# Designing an antibody against a thiamin biosynthesis sulfur carrier protein

The target was a bacterial thiamin biosynthesis sulfur carrier protein: MNITTNGDAVSIDPLTVQEYLLSLGIDPRRVAVELNLEILPKAQYETTDLAEGDTLEIVQFVGGGSLPASLPKAG

The starting antibody Fv, numbered sequentially along its heavy (H:) and light (L:) chains, was: VH: QVQLQESGPGLVKPSQTLSLTCSFSGFSLSNSVFYVGWIRQPSGKGLEWLAYINGNDDKLYNPSLKSRLTISKDTSKNQVSLKITSVTAADTAVYFCARAIGLIIDYWGQGTLVTVSS VL: DIQMTQSTSSLSASVGDRVTITCRASQRIDEQLAWYQQKPGKAVKLLIYYASTLNSGVPSRFSGSGSGTDYTLTISSLQQEDFATYFCQQLLELPITFGQGTKLEIK

Folding the sequences together gives this model.
């Protein structure tokens, strides 16, 4: 499916918001997510499926630690 | 709802090939974000990562064991398989199937014991 | 490779105790650390990731802290079901490596 993340077009497989954040190496507790121009409450990250054409804005809060590494793809 | 279950031979003779199958549900490997693979634990010892595979057929192996390992998947059956060649008593362990997102291992199976014995 | 060290292999405690389990990395991992709970014959459970973020469904008596190379898992009031082996894992790089485990036993 095709979505927009922080203004960039990306092609992803079907994921929840939580799974998407983890796939980017992002700690869900250290960000705010705006989904389709509405703030998504953190309690809904695990139950909210991303859909074709969705727009995400991911904003990292000041005072968070370093962003985690993600698994390399094919080395 | 995510579940993983290991299936293995129980007993393998030295020098043979050990074959393991993981059957999982609640997600699909058509999604390239998830890695599924294998971690083992010899009796009374620590955990040792063996291999991961994702939906794009990207394969990651523990370098210390890579020459003996082959990981593969069957996406339509929700299965991941591991082969370990030329087994010895050092390969006796509980073998866990596990799912990862990034390096985080969020779901594990219950493990299956494999004993390498004459 | 990043080596993970849990200096205590076994720890005895009673129900209601506050328990602290430690983990040290061979290099800075900057909060790239997970904690797991293992009971015999059961699936291993993810407790904490990114050093301090509690996994969904994990009781709030579990917490994690630390920075740089030194990390701790704390159980604020030990329950009967918490007697298990606890492992740390670094989340920074391949190969995936774990601490040796700390077994928490009934005193």
């Amino acid at each position: 499916m095709n979505i927009t993340t922080n203004g960039d077009a990306v092609s992803i497989d079907p994921l929840t918001v939580q799974e998407y954040l983890l796939s980017l190496g992002i700690d869900p507790r250290r960000v705010a997510v705006e989904l389709n121009l509405e703030i998504l409450p953190k309690a809904q990250y695990e139950t909210t499926d991303l859909a074709e054409g969705d727009t995400l804005e991911i904003v990292q809060f000041v005072g968070g630690g370093s962003l985690p590494a993600s698994l390399p793809k094919a080395g | 709802q995510v579940q993983l279950q290991e299936s293995g031979p129980g007993l393998v003779k030295p020098s043979q090939t050990l074959s393991l199958t993981c059957s999982f549900s609640g997600f699909s490997l058509s999604n390239s974000v998830f890695y599924v693979g294998w971690i083992r634990q010899p009796s009374g010892k620590g955990l040792e990562w063996l291999a991961y595979i994702n939906g794009n057929d990207d394969k990651l192996y523990n370098p210390s064991l890579k020459s003996r390992l082959t990981i593969s998947k069957d996406t339509s059956k929700n299965q991941v398989s591991l082969k370990i060649t030329s087994v010895t008593a050092a390969d006796t362990a509980v073998y866990f199937c596990a799912r990862a997102i990034g390096l985080i291992i969020d779901y594990w199976g219950q493990g299956t014991l494999v004993t390498v014995s004459s | 490779d990043i080596q993970m060290t849990q200096s205590t292999s076994s720890l005895s405690a009673s129900v209601g105790d506050r328990v602290t389990i430690t983990c040290r990395a061979s290099q800075r991992i900057d909060e790239q650390l997970a904690w797991y709970q293992q009971k015999p014959g059961k699936a291993v459970k993810l407790l904490i990731y990114y050093a301090s973020t509690l996994n969904s469904g994990v009781p709030s008596r579990f917490s994690g802290s630390g920075s740089g190379t030194d990390y701790t898992l704390t159980i604020s009031s030990l329950q009967q079901e918490d007697f298990a082996t606890y492992f740390c894992q670094q989340l920074l790089e391949l190969p995936i490596t774990f601490g040796q485990g700390t077994k928490l036993e009934i005193k």

All structures and binding changes described here came from a computational model assessing predicted interfaces, and none was measured.

Design 1. Together, H:D58M in CDR-H2 and L:L54Y in CDR-L2 were predicted to weaken binding relative to the starting antibody. One substitution traded a negative charge for a flexible nonpolar side chain, and the other replaced leucine with a larger aromatic residue. Neither antibody could be placed reliably on the target, so no contacts explained the loss. The starting sequence was kept.

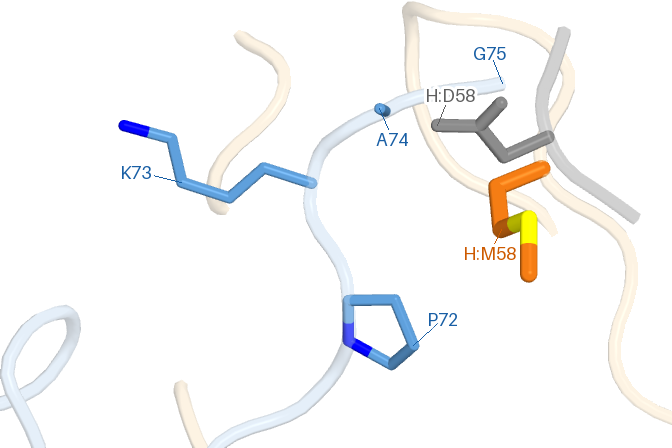
H:D58M with target Pro72, Lys73, Ala74 and Gly75; close-ups show the old side chain in gray, the new one in orange and target residues in blue. Only one of the repeated predictions is pictured each time, with dashes for its possible hydrogen bonds; the description keeps to bonds found in a majority of the models.

Design 2. Pairing H:L60N in CDR-H2 with L:S52M in CDR-L2 was predicted to stabilize the complex. The antibody now had a credible position on the target, with H:Asn60 grazing target Ala74 and L:Met52 brushing target Arg29 and Arg30. Such faint contacts did little to explain the gain, and neither substitution could be credited alone. Both were carried forward in the best design so far.

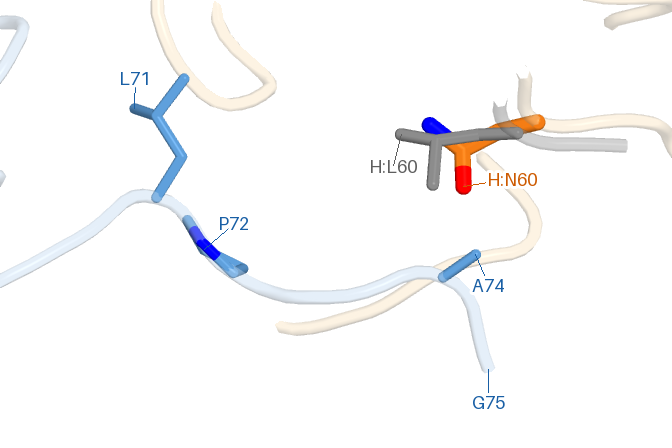
H:L60N with target Leu71, Pro72, Ala74 and Gly75.

Design 3. The combination of H:S30D in CDR-H1 and H:N60T in CDR-H2 was predicted to destabilize the complex. H:Ser30 had lain at the edge of target Asp13 and H:Asn60 at the edge of target Ala74, but the variant's placement was uncertain. A new carboxylate near target Asp13 may have been repelled, although the branched threonine could also have been responsible. Neither was kept.

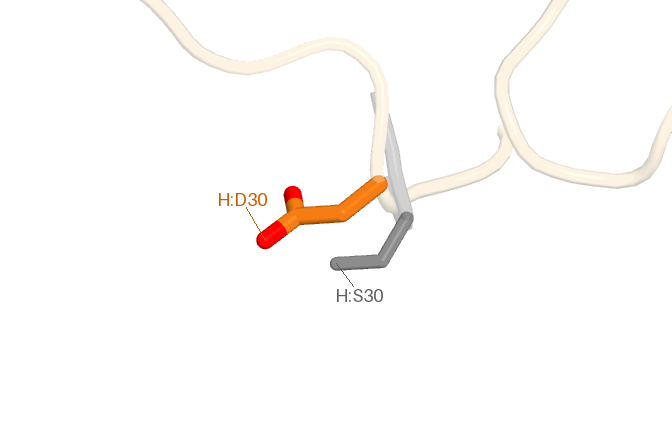
H:S30D, with no target residue near enough to be drawn.

Design 4. H:R99N in CDR-H3 was predicted to weaken binding greatly. H:Arg99 had formed a salt bridge with target Glu19, and with asparagine there the model found no dependable binding arrangement. Asparagine is neutral and much shorter, so the result suggested that this position needed arginine's charge, its reach or both. The arginine stayed.

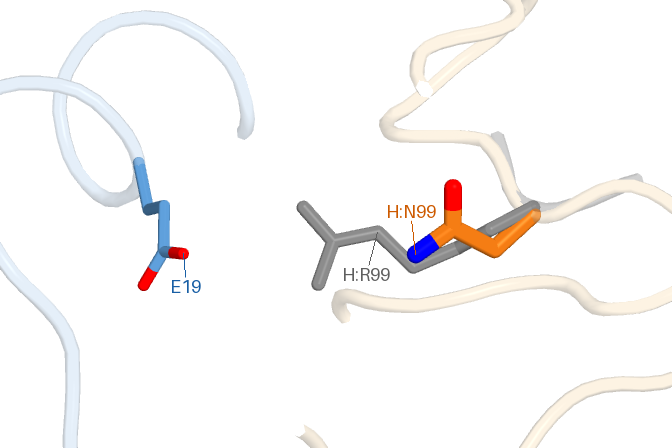
H:R99N with target Glu19, the variant superimposed on the earlier design's pose.

Design 5. With H:N31R in CDR-H1, the complex was predicted to be strongly destabilized. H:Asn31 had rested against target Asp13 and made a hydrogen bond to the backbone of target Pro14, whereas the arginine variant could not be positioned with confidence. A positive charge near an aspartate can look attractive, but a backbone hydrogen bond demands precise spacing, which the longer side chain probably could not keep. The substitution was dropped.

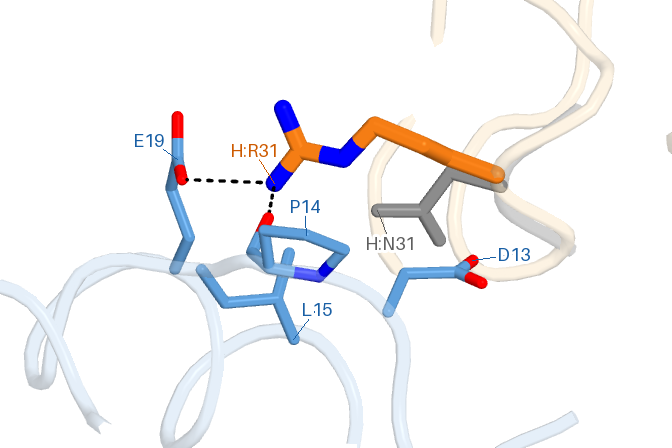
H:N31R with target Asp13, Pro14, Leu15 and Glu19.

Design 6. H:G102K in CDR-H3 was predicted to strengthen binding greatly. The glycine had made only glancing contact with target Leu71, while the lysine lightly met target Leu22, Ser23 and Gly25, where a helix gave way to a loop. These contacts seemed too slight to explain the whole gain, and replacing a flexible glycine may also have steadied CDR-H3. This became the best design so far.

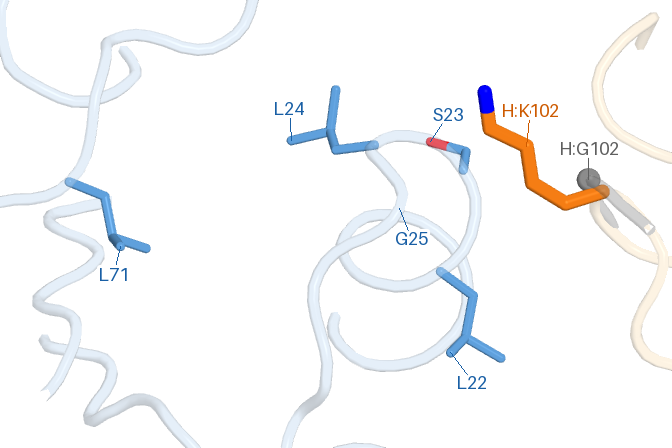
H:G102K with target Leu22, Ser23, Leu24, Gly25 and Leu71.

Design 7. Next door in CDR-H3, H:I101R was predicted to destabilize the complex severely. H:Ile101 had nestled against the target helix at Glu19, Leu22 and Ser23, and the arginine left the antibody without a well-defined position. Despite the nearby glutamate, this spot appeared to suit a compact hydrophobic side chain better than a long, charged one. Isoleucine was retained.

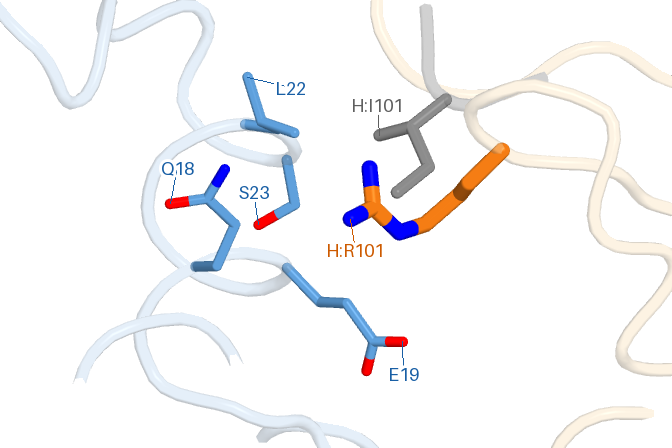
H:I101R with target Gln18, Glu19, Leu22 and Ser23.

Design 8. Two glycine substitutions, H:S30G in CDR-H1 and L:T53G in CDR-L2, were predicted to weaken binding sharply. L:Thr53 had hydrogen-bonded to target Asp27 and leaned on target Arg29, but glycine hardly reached either. Position H:30 kept its marginal contact with target Asp13, and the backbone of H:Ser32 gained a hydrogen bond to that residue. Losing threonine's hydroxyl and methyl groups was the likelier cause, though the pair was not separated. Both were discarded.

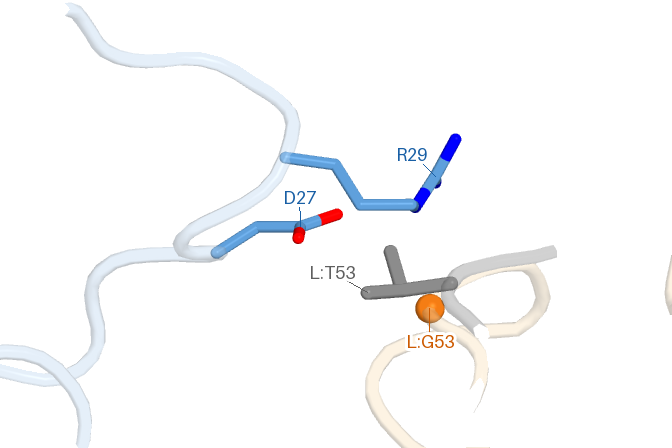
L:T53G with target Asp27 and Arg29.

Design 9. H:K102R in CDR-H3 left predicted binding essentially unchanged. Where lysine had only skimmed the surface, arginine packed against target Ser23, Gly25 and Pro72, and the bond from the H:Ser32 backbone to target Asp13 appeared again. The added contact brought no clear benefit, suggesting that either long, positive side chain could serve. Lysine stayed.

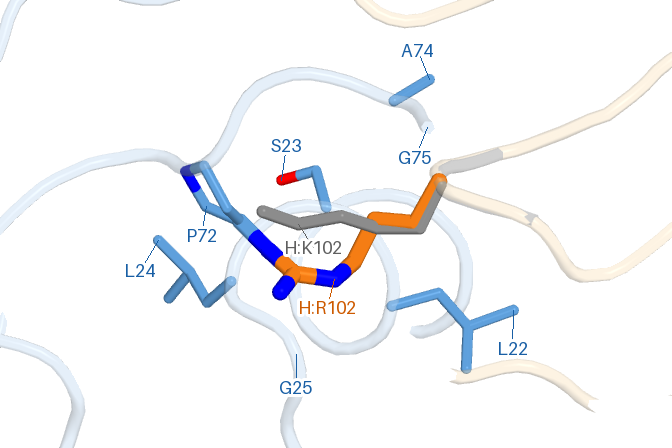
H:K102R with nearby target residues including Ser23, Gly25 and Pro72, the old binder superimposed on the new pose.

Design 10. The model predicted that H:F34R in CDR-H1 would destabilize the complex. H:Phe34 had lain against target Leu15 and Glu19, and arginine exchanged that packing for a salt bridge to the glutamate. H:Ile101 also lost its packing against target Ser23, while the H:Ser32 backbone again bonded to target Asp13. A new charge pair apparently could not repay the loss of a broad hydrophobic face, and phenylalanine was kept.

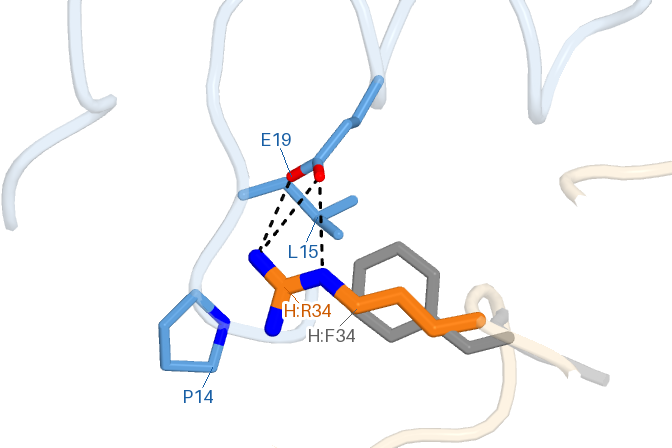
H:F34R with target Pro14, Leu15 and Glu19.

Design 11. H:V36N in CDR-H1 was predicted to stabilize the complex. Neither valine nor asparagine made lasting contact with the target, but nearby H:Ser32 now hydrogen-bonded to target Asp13 through both its backbone and its side chain. The backbone bond had appeared in designs 8 to 10 without an overall gain, so the side-chain bond was the distinguishing feature. The asparagine may have acted indirectly by adjusting the loop's shape. This became the best design so far.

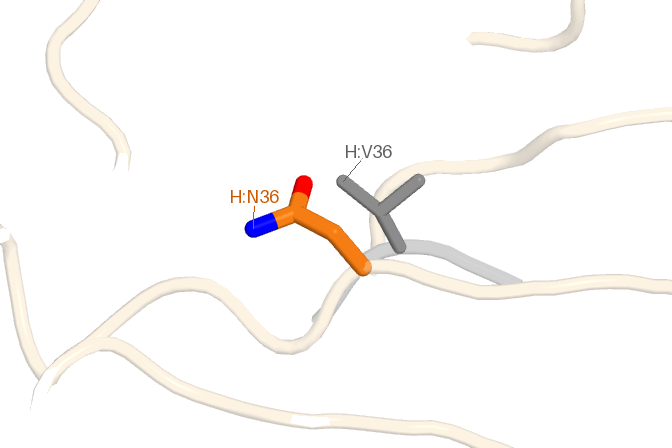
H:V36N, with no target residue close enough to appear.

Design 12. Predicted binding held steady with L:N55R in CDR-L2. The asparagine had no persistent target contact, and the longer arginine only just reached target Glu46. The charges were complementary but formed no salt bridge, which may be why they added little. The substitution was not adopted.

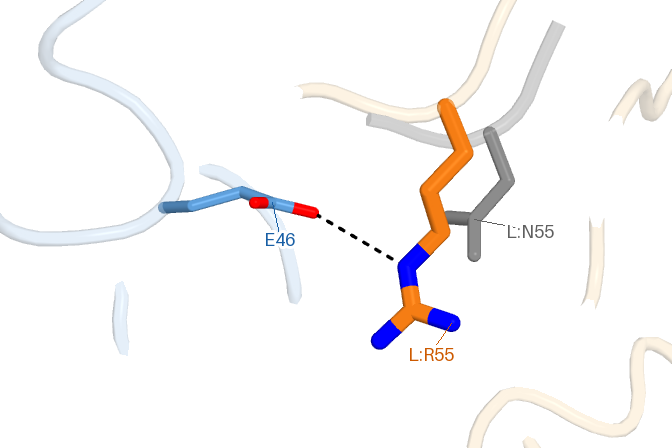
L:N55R with target Glu46.

Design 13. H:I101L in CDR-H3 was predicted to weaken binding. Leucine sat against the same target residues as isoleucine, Glu19, Leu22 and Ser23, so the contacts alone did not explain the difference. Isoleucine branches closer to the backbone, and that shape may have fitted the helix or supported the loop better. It remained in place.

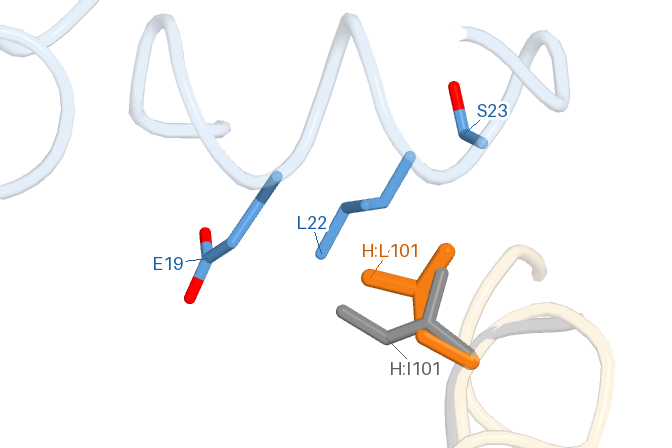
H:I101L with target Glu19, Leu22 and Ser23.

Design 14. L:M52S, which restored the starting residue in CDR-L2, was predicted to leave the complex about as stable as before. Methionine had packed against target Arg29, whereas serine used its backbone to hydrogen-bond to it. One interaction may have offset the other. Methionine thus looked dispensable in this background, whatever its part in design 2, but it stayed in the best design so far.

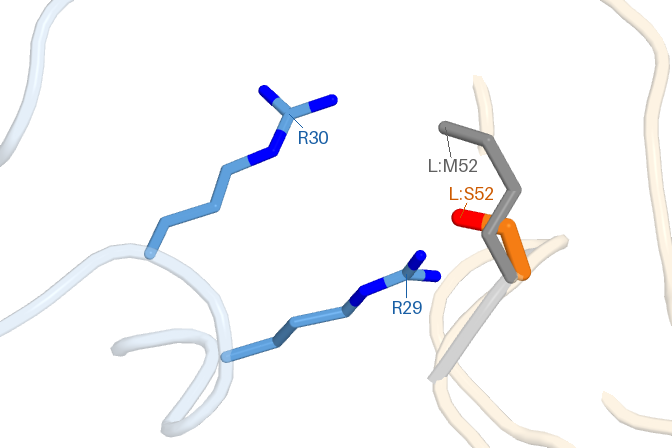
L:M52S with target Arg29 and Arg30.

Design 15. In CDR-L1, L:E31D made no appreciable difference to predicted binding. L:Glu31 had formed a salt bridge with target Arg30, and aspartate, one carbon shorter, kept only a faint contact. The bridge may have been worth little, as is common for charge pairs exposed to water, or a nearby negative charge may have sufficed. Glutamate was retained.

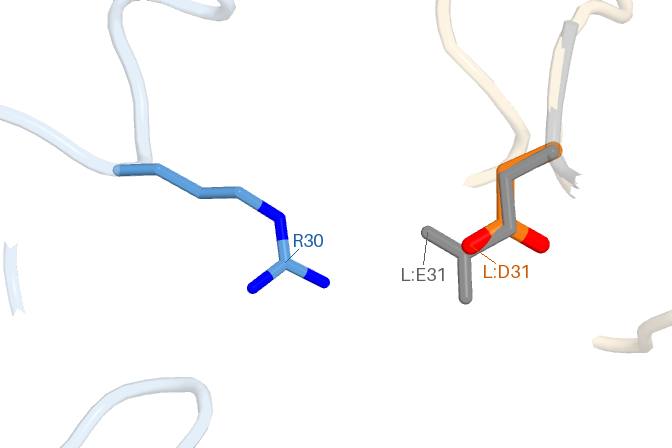
L:E31D with target Arg30.

Design 16. Binding was predicted to weaken with L:Y50M in CDR-L2. The tyrosine had rested on target Asp27, while methionine contacted both that residue and target Ile26. Touching more residues did not mean a better fit, perhaps because a flat, rigid ring suited this target loop better than a flexible chain. Tyrosine stayed.

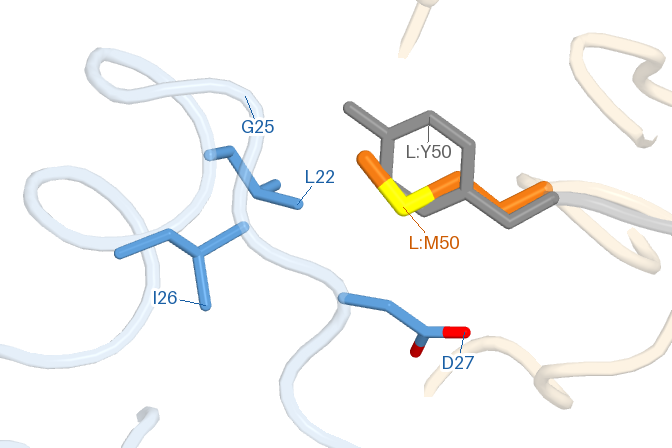
L:Y50M with target Leu22, Gly25, Ile26 and Asp27.

Design 17. Combining H:I101L and H:I104L in CDR-H3 was predicted to destabilize the complex greatly. Position H:101 kept its partners, H:Leu104 pressed against target Leu22 where isoleucine had only grazed it, and L:Tyr50 gained packing against target Gly25. These contacts did not account for the loss. Since H:I101L alone had cost less in design 13, H:I104L appeared to add harm in this pairing, possibly by distorting the loop. Both isoleucines were kept.

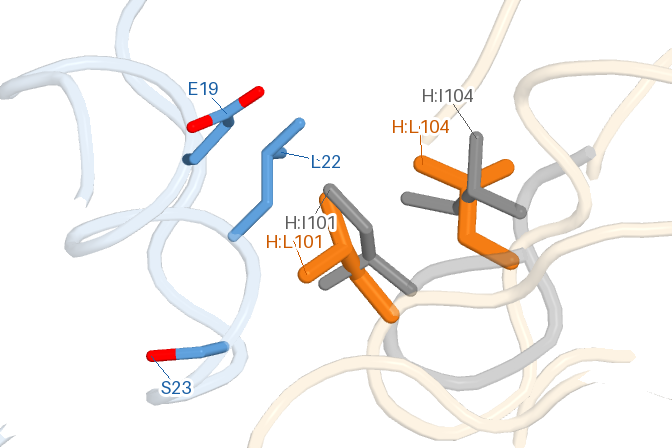
H:I101L and H:I104L with target Glu19, Leu22 and Ser23.

Design 18. H:N56D in CDR-H2 was predicted to have little effect on binding. Neither residue made sustained contact with the target, consistent with a position that tolerated a new charge. Elsewhere, H:Asp106 came close to the similarly charged target Glu19, without an evident net penalty. The substitution was not carried forward.

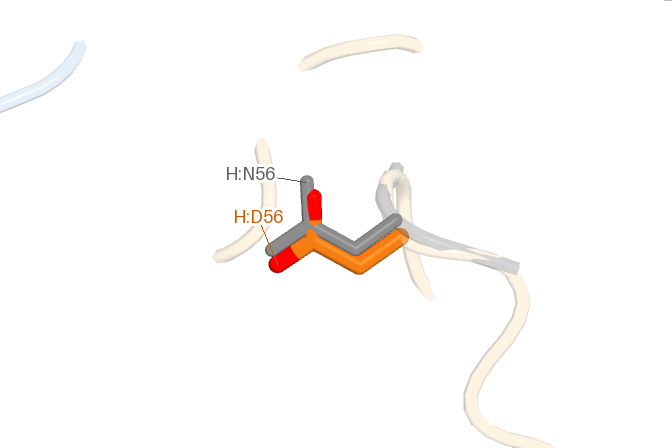
H:N56D, with no target residue within drawing range.

The best design overall was design 11, which carried H:V36N, H:L60N, H:G102K and L:S52M. It had a confidently modelled interface and was predicted to bind far more strongly than the starting antibody.

Its sequence was: VH: QVQLQESGPGLVKPSQTLSLTCSFSGFSLSNSVFYNGWIRQPSGKGLEWLAYINGNDDKNYNPSLKSRLTISKDTSKNQVSLKITSVTAADTAVYFCARAIKLIIDYWGQGTLVTVSS VL: DIQMTQSTSSLSASVGDRVTITCRASQRIDEQLAWYQQKPGKAVKLLIYYAMTLNSGVPSRFSGSGSGTDYTLTISSLQQEDFATYFCQQLLELPITFGQGTKLEIK

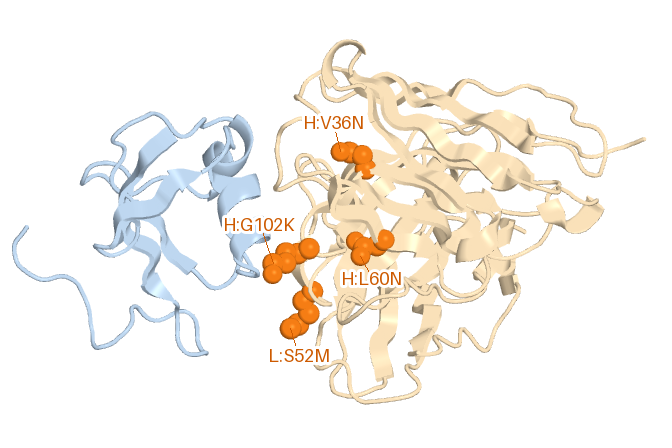
The final complex, with the target in pale blue, the binder in pale orange and the side chains that differ from the start as orange spheres.

The predictions favored a binder that covered the target helix around Glu19, Leu22 and Ser23 with well-fitted hydrophobic side chains and one well-placed salt bridge. H:Arg99 supplied that bridge to target Glu19, while aromatic H:Phe34 and branched H:Ile101 supplied packing. At H:102, a long, positive side chain was preferred to glycine, with lysine and arginine about equal. H:Val33 and framework residue L:Tyr49 also contacted this helix, and L:Ser56 hydrogen-bonded to target Glu46, although none of these three was varied.

On either side of the helix, the predictions favored short polar residues that made hydrogen bonds to the target's loops. H:Asn31 and H:Ser32 engaged target Asp13 and Pro14, perhaps helped indirectly by H:Asn36. L:Thr53 engaged target Asp27 and Arg29, with the ring of L:Tyr50 alongside. Positions L:31, L:52, L:55 and H:56 tolerated the alternatives tried.

The predictions argued against removing H:Arg99, putting arginine at H:31, H:34 or H:101 merely because an acidic target residue lay nearby, or replacing L:Tyr50 with methionine. Even leucine was disfavored at H:101, and paired substitutions cast doubt on leucine at H:104 and glycine at L:53. Preserving the shape of the existing packing and hydrogen bonds appeared to matter more than simply adding contacts.